# Mutating an antibody Fv against a DUF6455 protein

The target is a DUF6455 domain-containing protein from Rhodospirillales.

Target sequence: MGWFNKLTERVDLMGEMFAQTDALRNFDSFGPTMEGQLRNAMYACAGCQDTEKCKEWLAEGRRHAHPPRFCPNAGRIREFRSLS

Starting Fv, with heavy and light chains each numbered sequentially: VH: EVQLQESGPSLVKPSQTLSLTCSVTGDSALFPMISWIRKFPGNKLEYMGYIILGIFTGYHPSLKSRISITRDTSKNQYYLQLNSVTTEDTATYYCARISRGYWGQGTSVTVSS VL: DIVLTQSPATLSVTPGDSVSLSCRASQSIDDDLHWYQQKSHESPRLLIKYTSKLLSGIPSRFSGSGSGTDFTLSINSVETEDFGMYFCQQDVEPPLTFGGGTKLEIK

Co-folded model of the target and the binder:
Amino acid sequence: MGWFNKLTERVDLMGEMFAQTDALRNFDSFGPTMEGQLRNAMYACAGCQDTEKCKEWLAEGRRHAHPPRFCPNAGRIREFRSLS
Amino acid sequence: EVQLQESGPSLVKPSQTLSLTCSVTGDSALFPMISWIRKFPGNKLEYMGYIILGIFTGYHPSLKSRISITRDTSKNQYYLQLNSVTTEDTATYYCARISRGYWGQGTSVTVSS
Amino acid sequence: DIVLTQSPATLSVTPGDSVSLSCRASQSIDDDLHWYQQKSHESPRLLIKYTSKLLSGIPSRFSGSGSGTDFTLSINSVETEDFGMYFCQQDVEPPLTFGGGTKLEIK
């Protein structure tokens, strides 16, 4: 799998994970701090070794879920959700 | 179900700027990678560029001096701007979630005096 | 840029015939080759990803094979709804490129 193909797949998985965990329920869509956090999240997904687990987890079509422990963004998602 | 829809003018004069909008609905992903593709008369397809996370872009080298792909920060809409158009920019323009195979229906744009 | 060369440009067949469409890459793209169908007045429809992975809802008469630089889309027993344009596409590296297309038309 080429690097661009890998990037496009990981961005899609990240977006689906954020959606099923309500990762951004407490944030505006964009701002300087959010952009940096999104870049870091994308980088974390690009290095992820558990994409098959991720696809299987996401296939459930979850709503308001806690992020799975294998996800490299699990801590980031919990932090985002706790902000009010 | 994911739906993409292009909108914008069907006729643009040479030297003007072509501006198109892609509206995305039904997508469960918060930050889809959105691509713009055009089909010329004669059925040739050209990948124009992409936007990732609403902020990071990549453009076809032949277009990068005059193309801009952006996202509305308050809406789930994406924009294509192509400056200094010529008759060679006449094409059907598509926006797509290309990794998922979701394409808009396309919008036909003619560049003519 | 990675150039994808499709052949033949036009393939005239009778429904029921089996056909093969060729796509050749200018350099190895491993299995990162995808196939689209586009009928008149429609958007491109993704048929196959990664050379041979048939998307959900695509009839089993479609299949893909190949690796490296030489790829084939096969249609076993062409049906009337199969006529149209077929494009290959690579996403190994930017810019993403498409083949020039093969028109499948009724004889």
């Amino acid at each position: 799998m080429g690097w661009f193909n890998k990037l496009t797949e990981r961005v899609d998985l990240m977006g689906e994970m954020f959606a099923q965990t309500d990762a951004l329920r407490n944030f505006d869509s964009f701002g300087p701090t959010m952009e940096g956090q999104l870049r870091n999240a994308m980088y974390a997904c690009a290095g992820c070794q558990d994409t098959e687990k991720c696809k299987e987890w996401l296939a459930e079509g979850r709503r308001h879920a806690h992020p799975p422990r294998f996800c490299p963004n699990a801590g980031r998602i919990r932090e985002f959700r706790s902000l009010s | 179900e994911v739906q993409l829809q292009e909108s914008g003018p069907s006729l643009v004069k040479p030297s003007q700027t072509l501006s198109l909008t892609c509206s995305v609905t039904g997508d469960s992903a918060l930050f889809p990678m959105i691509s713009w593709i055009r089909k010329f008369p004669g059925n040739k397809l050209e990948y124009m560029g992409y936007i990732i996370l609403g902020i990071f872009t990549g453009y076809h080298p032949s277009l990068k001096s005059r193309i801009s792909i952006t996202r509305d920060t308050s809406k789930n809409q994406y924009y294509l701007q192509l400056n200094s158009v010529t008759t060679e920019d006449t094409a059907t323009y598509y926006c797509a979630r290309i990794s998922r195979g979701y394409w808009g229906q396309g919008t036909s744009v003619t560049v003519s005096s | 840029d990675i150039v994808l060369t499709q052949s033949p440009a036009t393939l005239s067949v009778t429904p029921g015939d089996s056909v093969s469409l060729s796509c050749r890459a200018s350099q190895s793209i491993d299995d990162d080759l995808h196939w689209y169908q586009q009928k008149s007045h429609e958007s491109p429809r993704l048929l196959i990803k990664y050379t041979s992975k048939l998307l959900s809802g695509i009839p089993s008469r479609f299949s893909g094979s190949g690796s490296g630089t030489d790829f084939t889309l096969s249609i076993n027993s062409v049906e009337t709804e199969d006529f149209g344009m077929y494009f290959c596409q690579q996403d190994v590296e930017p810019p993403l490129t498409f083949g020039g297309g093969t028109k499948l038309e009724i004889k």

All structures and outcomes here are computed predictions, and none has been checked by experiment.

1. The first variant is heavy F31->I, in CDR-H1, where the phenylalanine rests against target F18, L24 and L38. It comes out ahead in the prediction and becomes the baseline. Isoleucine finds no lasting contact and heavy L30 leaves target F18, but heavy P32 now meets target V11 and G15, and heavy R100 reaches target D12. The smaller side chain may let neighbouring residues settle closer.

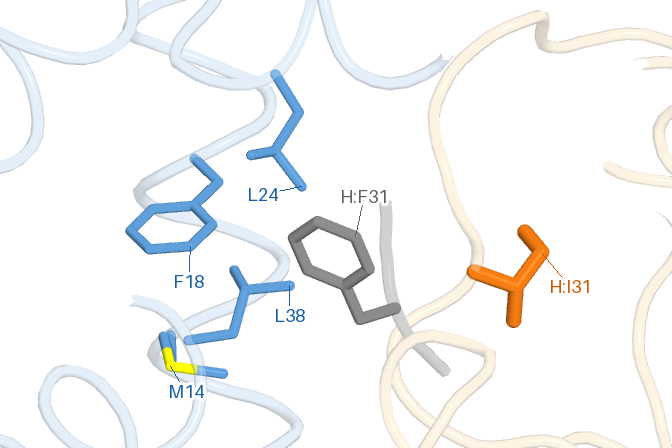
Heavy F31->I with target M14, F18, L24 and L38, showing the old side chain in gray, the new in orange and the target residues in blue. Each close-up shows one of several predicted models, with close polar atoms joined by dashes; some don't hold up in repeat predictions, and the text doesn't count them.

2. Heavy F56->L is paired with light D91->S. The CDR-H2 phenylalanine covers target E35, L38, R39 and M42, while the CDR-L3 aspartate touches and hydrogen-bonds to target N5. The modelled interaction gets weaker, and both are dropped. Leucine keeps the same partners, and serine keeps the hydrogen bonds but not the packing; heavy R100 also leaves target D12. Either mutation could be responsible.

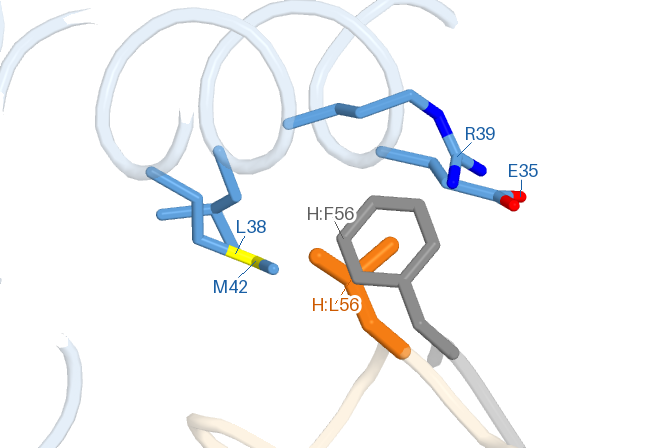
Heavy F56->L with target E35, L38, R39 and M42.

3. Next come heavy I52->F and light Y50->F. The CDR-H2 isoleucine contacts target V11 and M42, and the CDR-L2 tyrosine hydrogen-bonds to target N5. The pair is predicted to be very damaging, so the baseline stands. No reliable arrangement of the complex emerges. Crowding by the new heavy-chain ring and loss of the light-chain hydroxyl are both plausible causes.

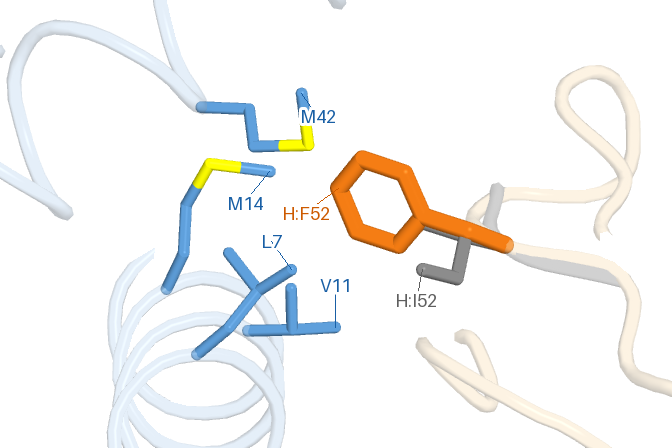
Heavy I52->F with target L7, V11, M14 and M42.

4. Heavy P32->F and heavy I52->D alter two residues that share target V11, the proline also touching target G15 and the isoleucine target M42. This variant falls far behind in the prediction and is discarded. Its placement is too uncertain to assign contacts, but a bulky ring may not fit against the helix, and burying a charge among nonpolar residues is usually costly.

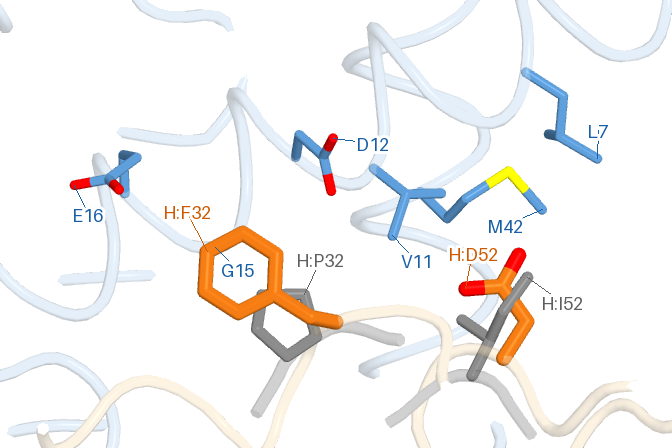
Heavy P32->F and I52->D with target L7, V11, D12, G15, E16 and M42.

5. Light V92->Y changes a CDR-L3 residue whose contact is a backbone hydrogen bond with target F4. The prediction is essentially unchanged, and the baseline keeps valine. Tyrosine retains that bond and lies against target M1 and G2, while light D30 bonds to the target M1 backbone. Contacts with a probably mobile chain end may be worth little alone.

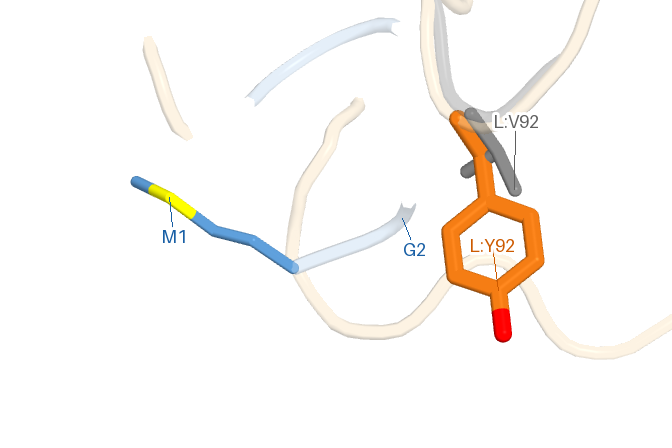
Light V92->Y with target M1 and G2.

6. Light V92->Y returns together with light L96->P. Both original residues meet target F4, valine through its backbone and leucine by packing. The modelled interaction gets stronger, and both mutations join the baseline. Tyrosine repeats its contacts from variant 5 and adds a backbone bond to target W3, while proline stays against target F4. Heavy I55 gains target F27, and heavy L30 loses target L24. Since tyrosine alone changes little, proline appears to matter, perhaps by shaping the loop they share.

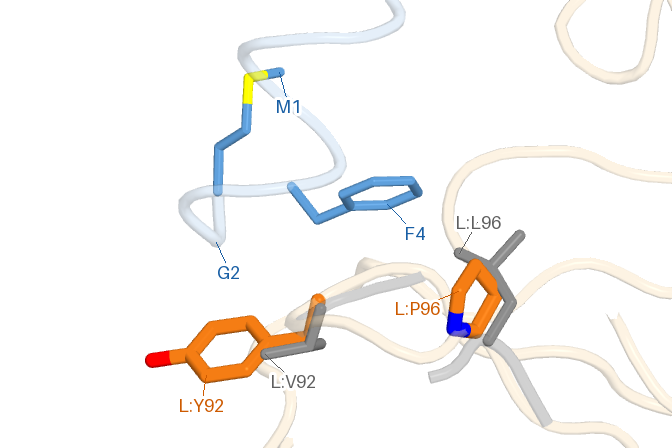
Light V92->Y and L96->P with target M1, G2 and F4.

7. Light Y92->L replaces the residue that lies on target M1 and G2 and bonds to the backbone of target W3 and F4. The mutation is predicted to be harmful, so tyrosine stays. Leucine holds only target G2 and W3; light D30 also loses target M1, and heavy I55 loses target F27. With light P96 present, the ring may help position the loop.

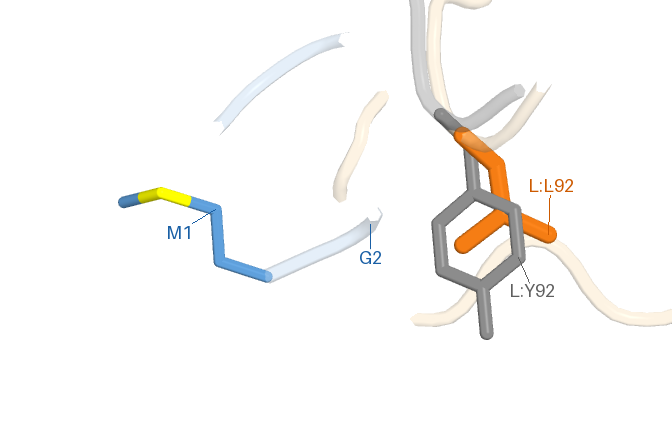
Light Y92->L with target M1 and G2.

8. Heavy R100->P removes a CDR-H3 arginine that forms salt bridges with target D12 and E16. The modelled interaction gets much weaker, and arginine is retained. Proline makes no stable contact, heavy R97 loses its own bridge to target D12, and light Y92 loses target M1 and its bond to target F4. Besides removing a positive charge, proline probably distorts the loop.

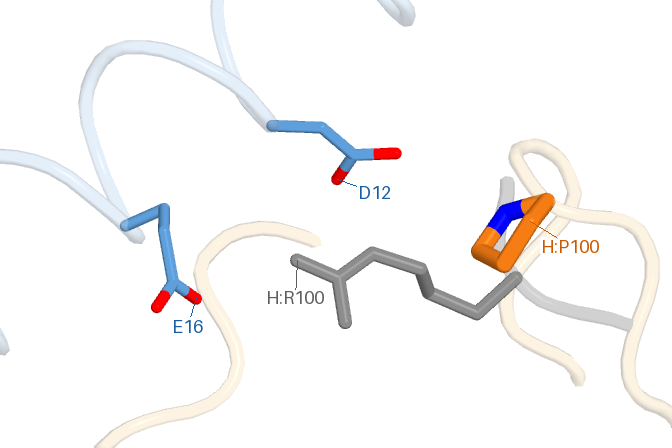
Heavy R100->P with target D12 and E16.

9. Light E93->S affects a CDR-L3 glutamate that only grazes target F4. It is predicted to be harmless, without displacing the baseline. Serine is just as peripheral, although heavy I55 slips off target F27. The negative charge seems to contribute little here.

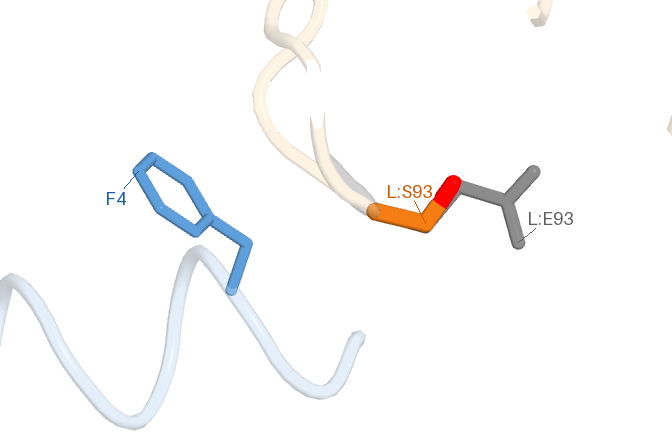
Light E93->S with target F4.

10. Heavy A29->V enlarges a CDR-H1 residue in marginal contact with target A19. The variant comes out about level in the prediction and is not adopted. Heavy L30 regains target L24, but valine has no persistent partner, suggesting that this position lies outside the working interface.

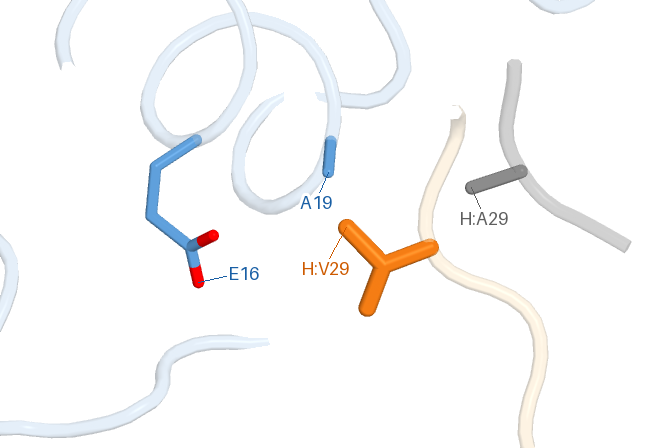
Heavy A29->V with target E16 and A19.

11. Heavy F56->M accompanies light P94->K. The phenylalanine spans target E35, L38, R39 and M42, and the CDR-L3 proline sits against target W3 and F4. Together they come out behind in the prediction, and neither is kept. Methionine holds only target R39 and M42, and lysine merely brushes target F4. Heavy I55 loses target F27, and heavy R97 its salt bridge. Reduced packing at either mutated site could explain the result.

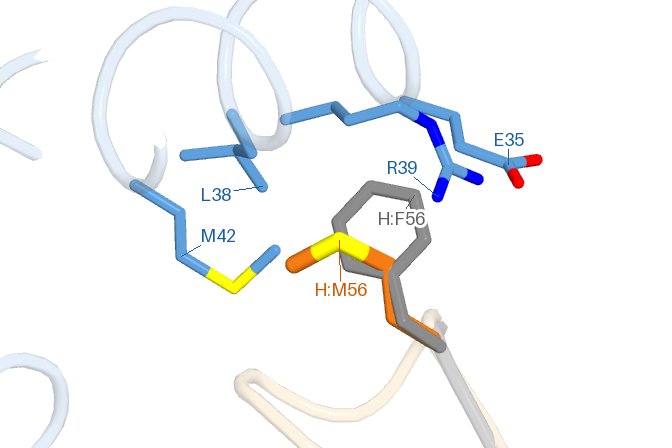
Heavy F56->M with target E35, L38, R39 and M42.

12. Light E93->R reverses the charge of the residue skirting target F4. It is predicted to be tolerated, and the baseline is unchanged. Arginine makes only glancing contact with target W3 and F4. Acidic, neutral and basic residues thus fare alike, probably because this side chain hardly engages the target.

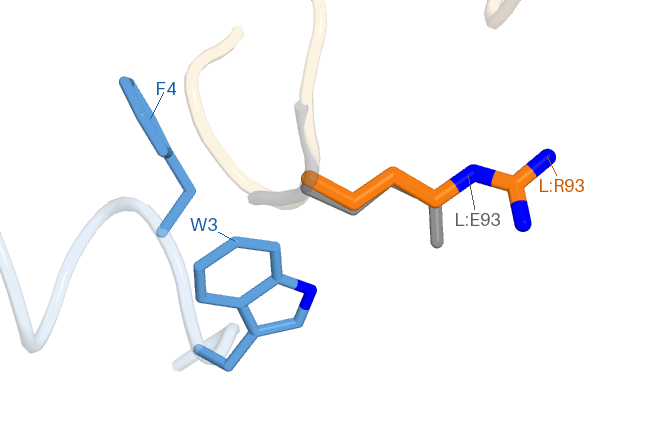
Light E93->R with target W3 and F4.

13. Heavy L53->Y puts a ring in place of a CDR-H2 leucine touching target M14 and L38. The modelled interaction stays about the same, so leucine remains. Tyrosine keeps both partners, reaches target L24 and hydrogen-bonds to the target G15 backbone. These gains may be offset as heavy I55 leaves target F27 and heavy R97 loses its bridge to target D12.

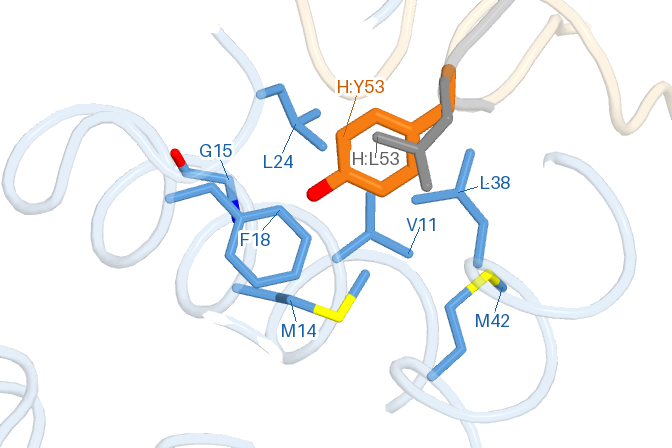
Heavy L53->Y with target V11, M14, G15, F18, L24, L38 and M42.

14. Light D91->G strips the side chain from a residue that packs against and hydrogen-bonds to target N5. This is predicted to be advantageous and is carried into the baseline. Glycine bonds to the backbones of both target F4 and N5. Heavy Y47 gains target F4, light K49 forms a salt bridge with target E9, and heavy S99 trades its bond to target D12 for contact with target T8. Light Y92 gives up its bond to target F4. Having no side chain may let the loop fit the start of the helix more closely.

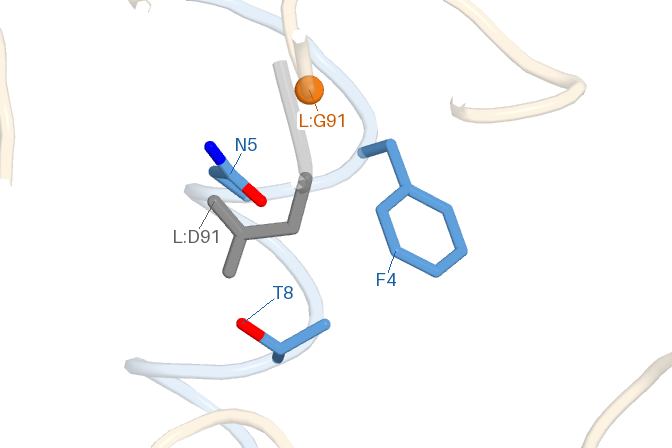
Light D91->G with target F4, N5 and T8.

15. Heavy R100->K is combined with light E93->S. Arginine bridges to target D12, whereas glutamate scarcely reaches target F4. The pair is predicted to be harmless but brings no clear gain and is set aside. Lysine only brushes target D12, serine has no lasting contact, and heavy S99 recovers its bond to target D12. Unlike proline, lysine preserves the charge and probably the loop shape.

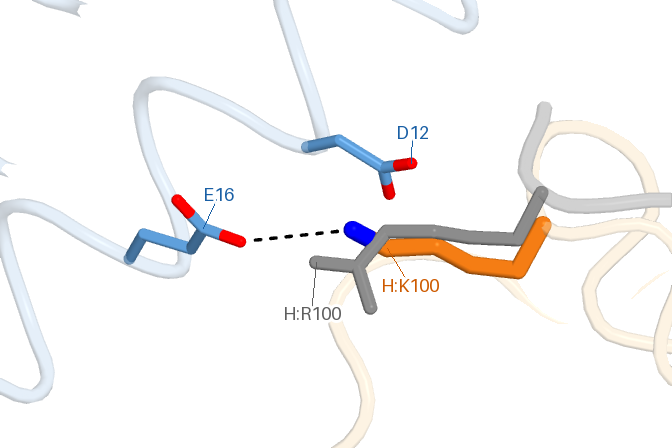
Heavy R100->K with target D12 and E16.

16. Heavy P32->Y replaces the CDR-H1 proline nestled against target V11 and G15. In the prediction this variant comes out behind, and proline is kept. Tyrosine loses both contacts and only skims target E16, although heavy F56 picks up target E35. The helix surface beside the glycine probably suits a compact residue.

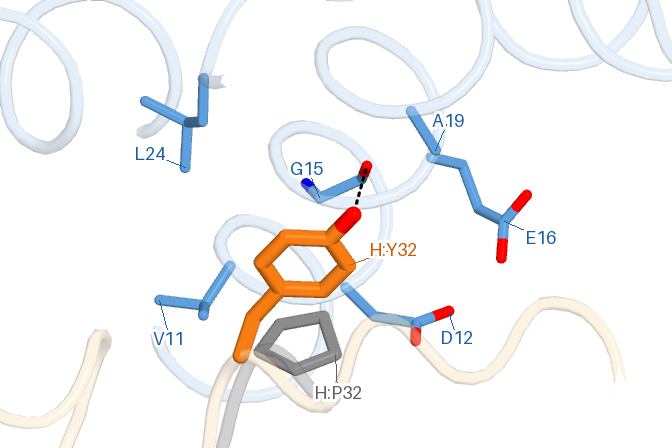
Heavy P32->Y with target V11, D12, G15, E16, A19 and L24.

The best design overall is variant 14, which carries heavy F31->I and light D91->G, V92->Y and L96->P. It comes out far ahead of the starting Fv in the prediction, and its interface is modelled with confidence.

Final sequence: VH: EVQLQESGPSLVKPSQTLSLTCSVTGDSALIPMISWIRKFPGNKLEYMGYIILGIFTGYHPSLKSRISITRDTSKNQYYLQLNSVTTEDTATYYCARISRGYWGQGTSVTVSS VL: DIVLTQSPATLSVTPGDSVSLSCRASQSIDDDLHWYQQKSHESPRLLIKYTSKLLSGIPSRFSGSGSGTDFTLSINSVETEDFGMYFCQQGYEPPPTFGGGTKLEIK

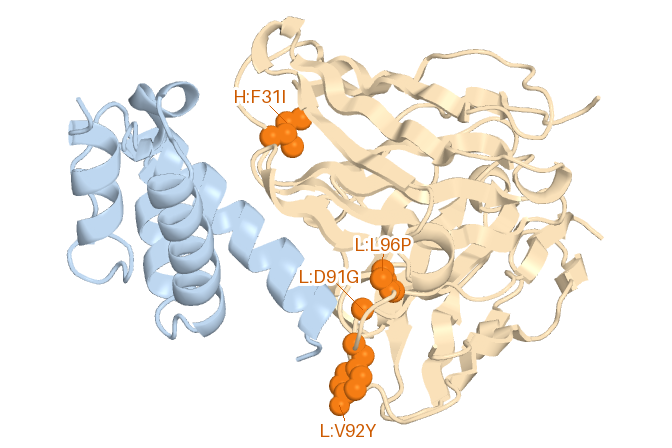
The whole final complex, with the target in pale blue, the binder in pale orange and the side chains that differ from the start as orange spheres.

Against this target, the predictions favor a close fit in three regions. Around target G2 to N5, they favor a CDR-L3 that makes backbone hydrogen bonds, with glycine at light 91 and tyrosine at light 92 alongside proline at light 96, while light P94 rests on target W3. On the largely nonpolar face formed by target V11, M14, G15, L38 and M42, they favor compact heavy P32 and hydrophobic heavy I52, L53 and F56, with isoleucine preferred to phenylalanine at heavy 31. Near acidic target D12, they favor positive charge, supplied by heavy R97 and by arginine or lysine at heavy 100.

Heavy 29, heavy 53 and light 93 accept the substitutions tried without predicted benefit. The predictions argue against proline at heavy 100, a large ring at heavy 32 and leucine at light 92. Aromatic or charged residues at heavy 52 and loss of the ring at heavy 56 also look unfavorable, although that evidence comes only from paired mutations.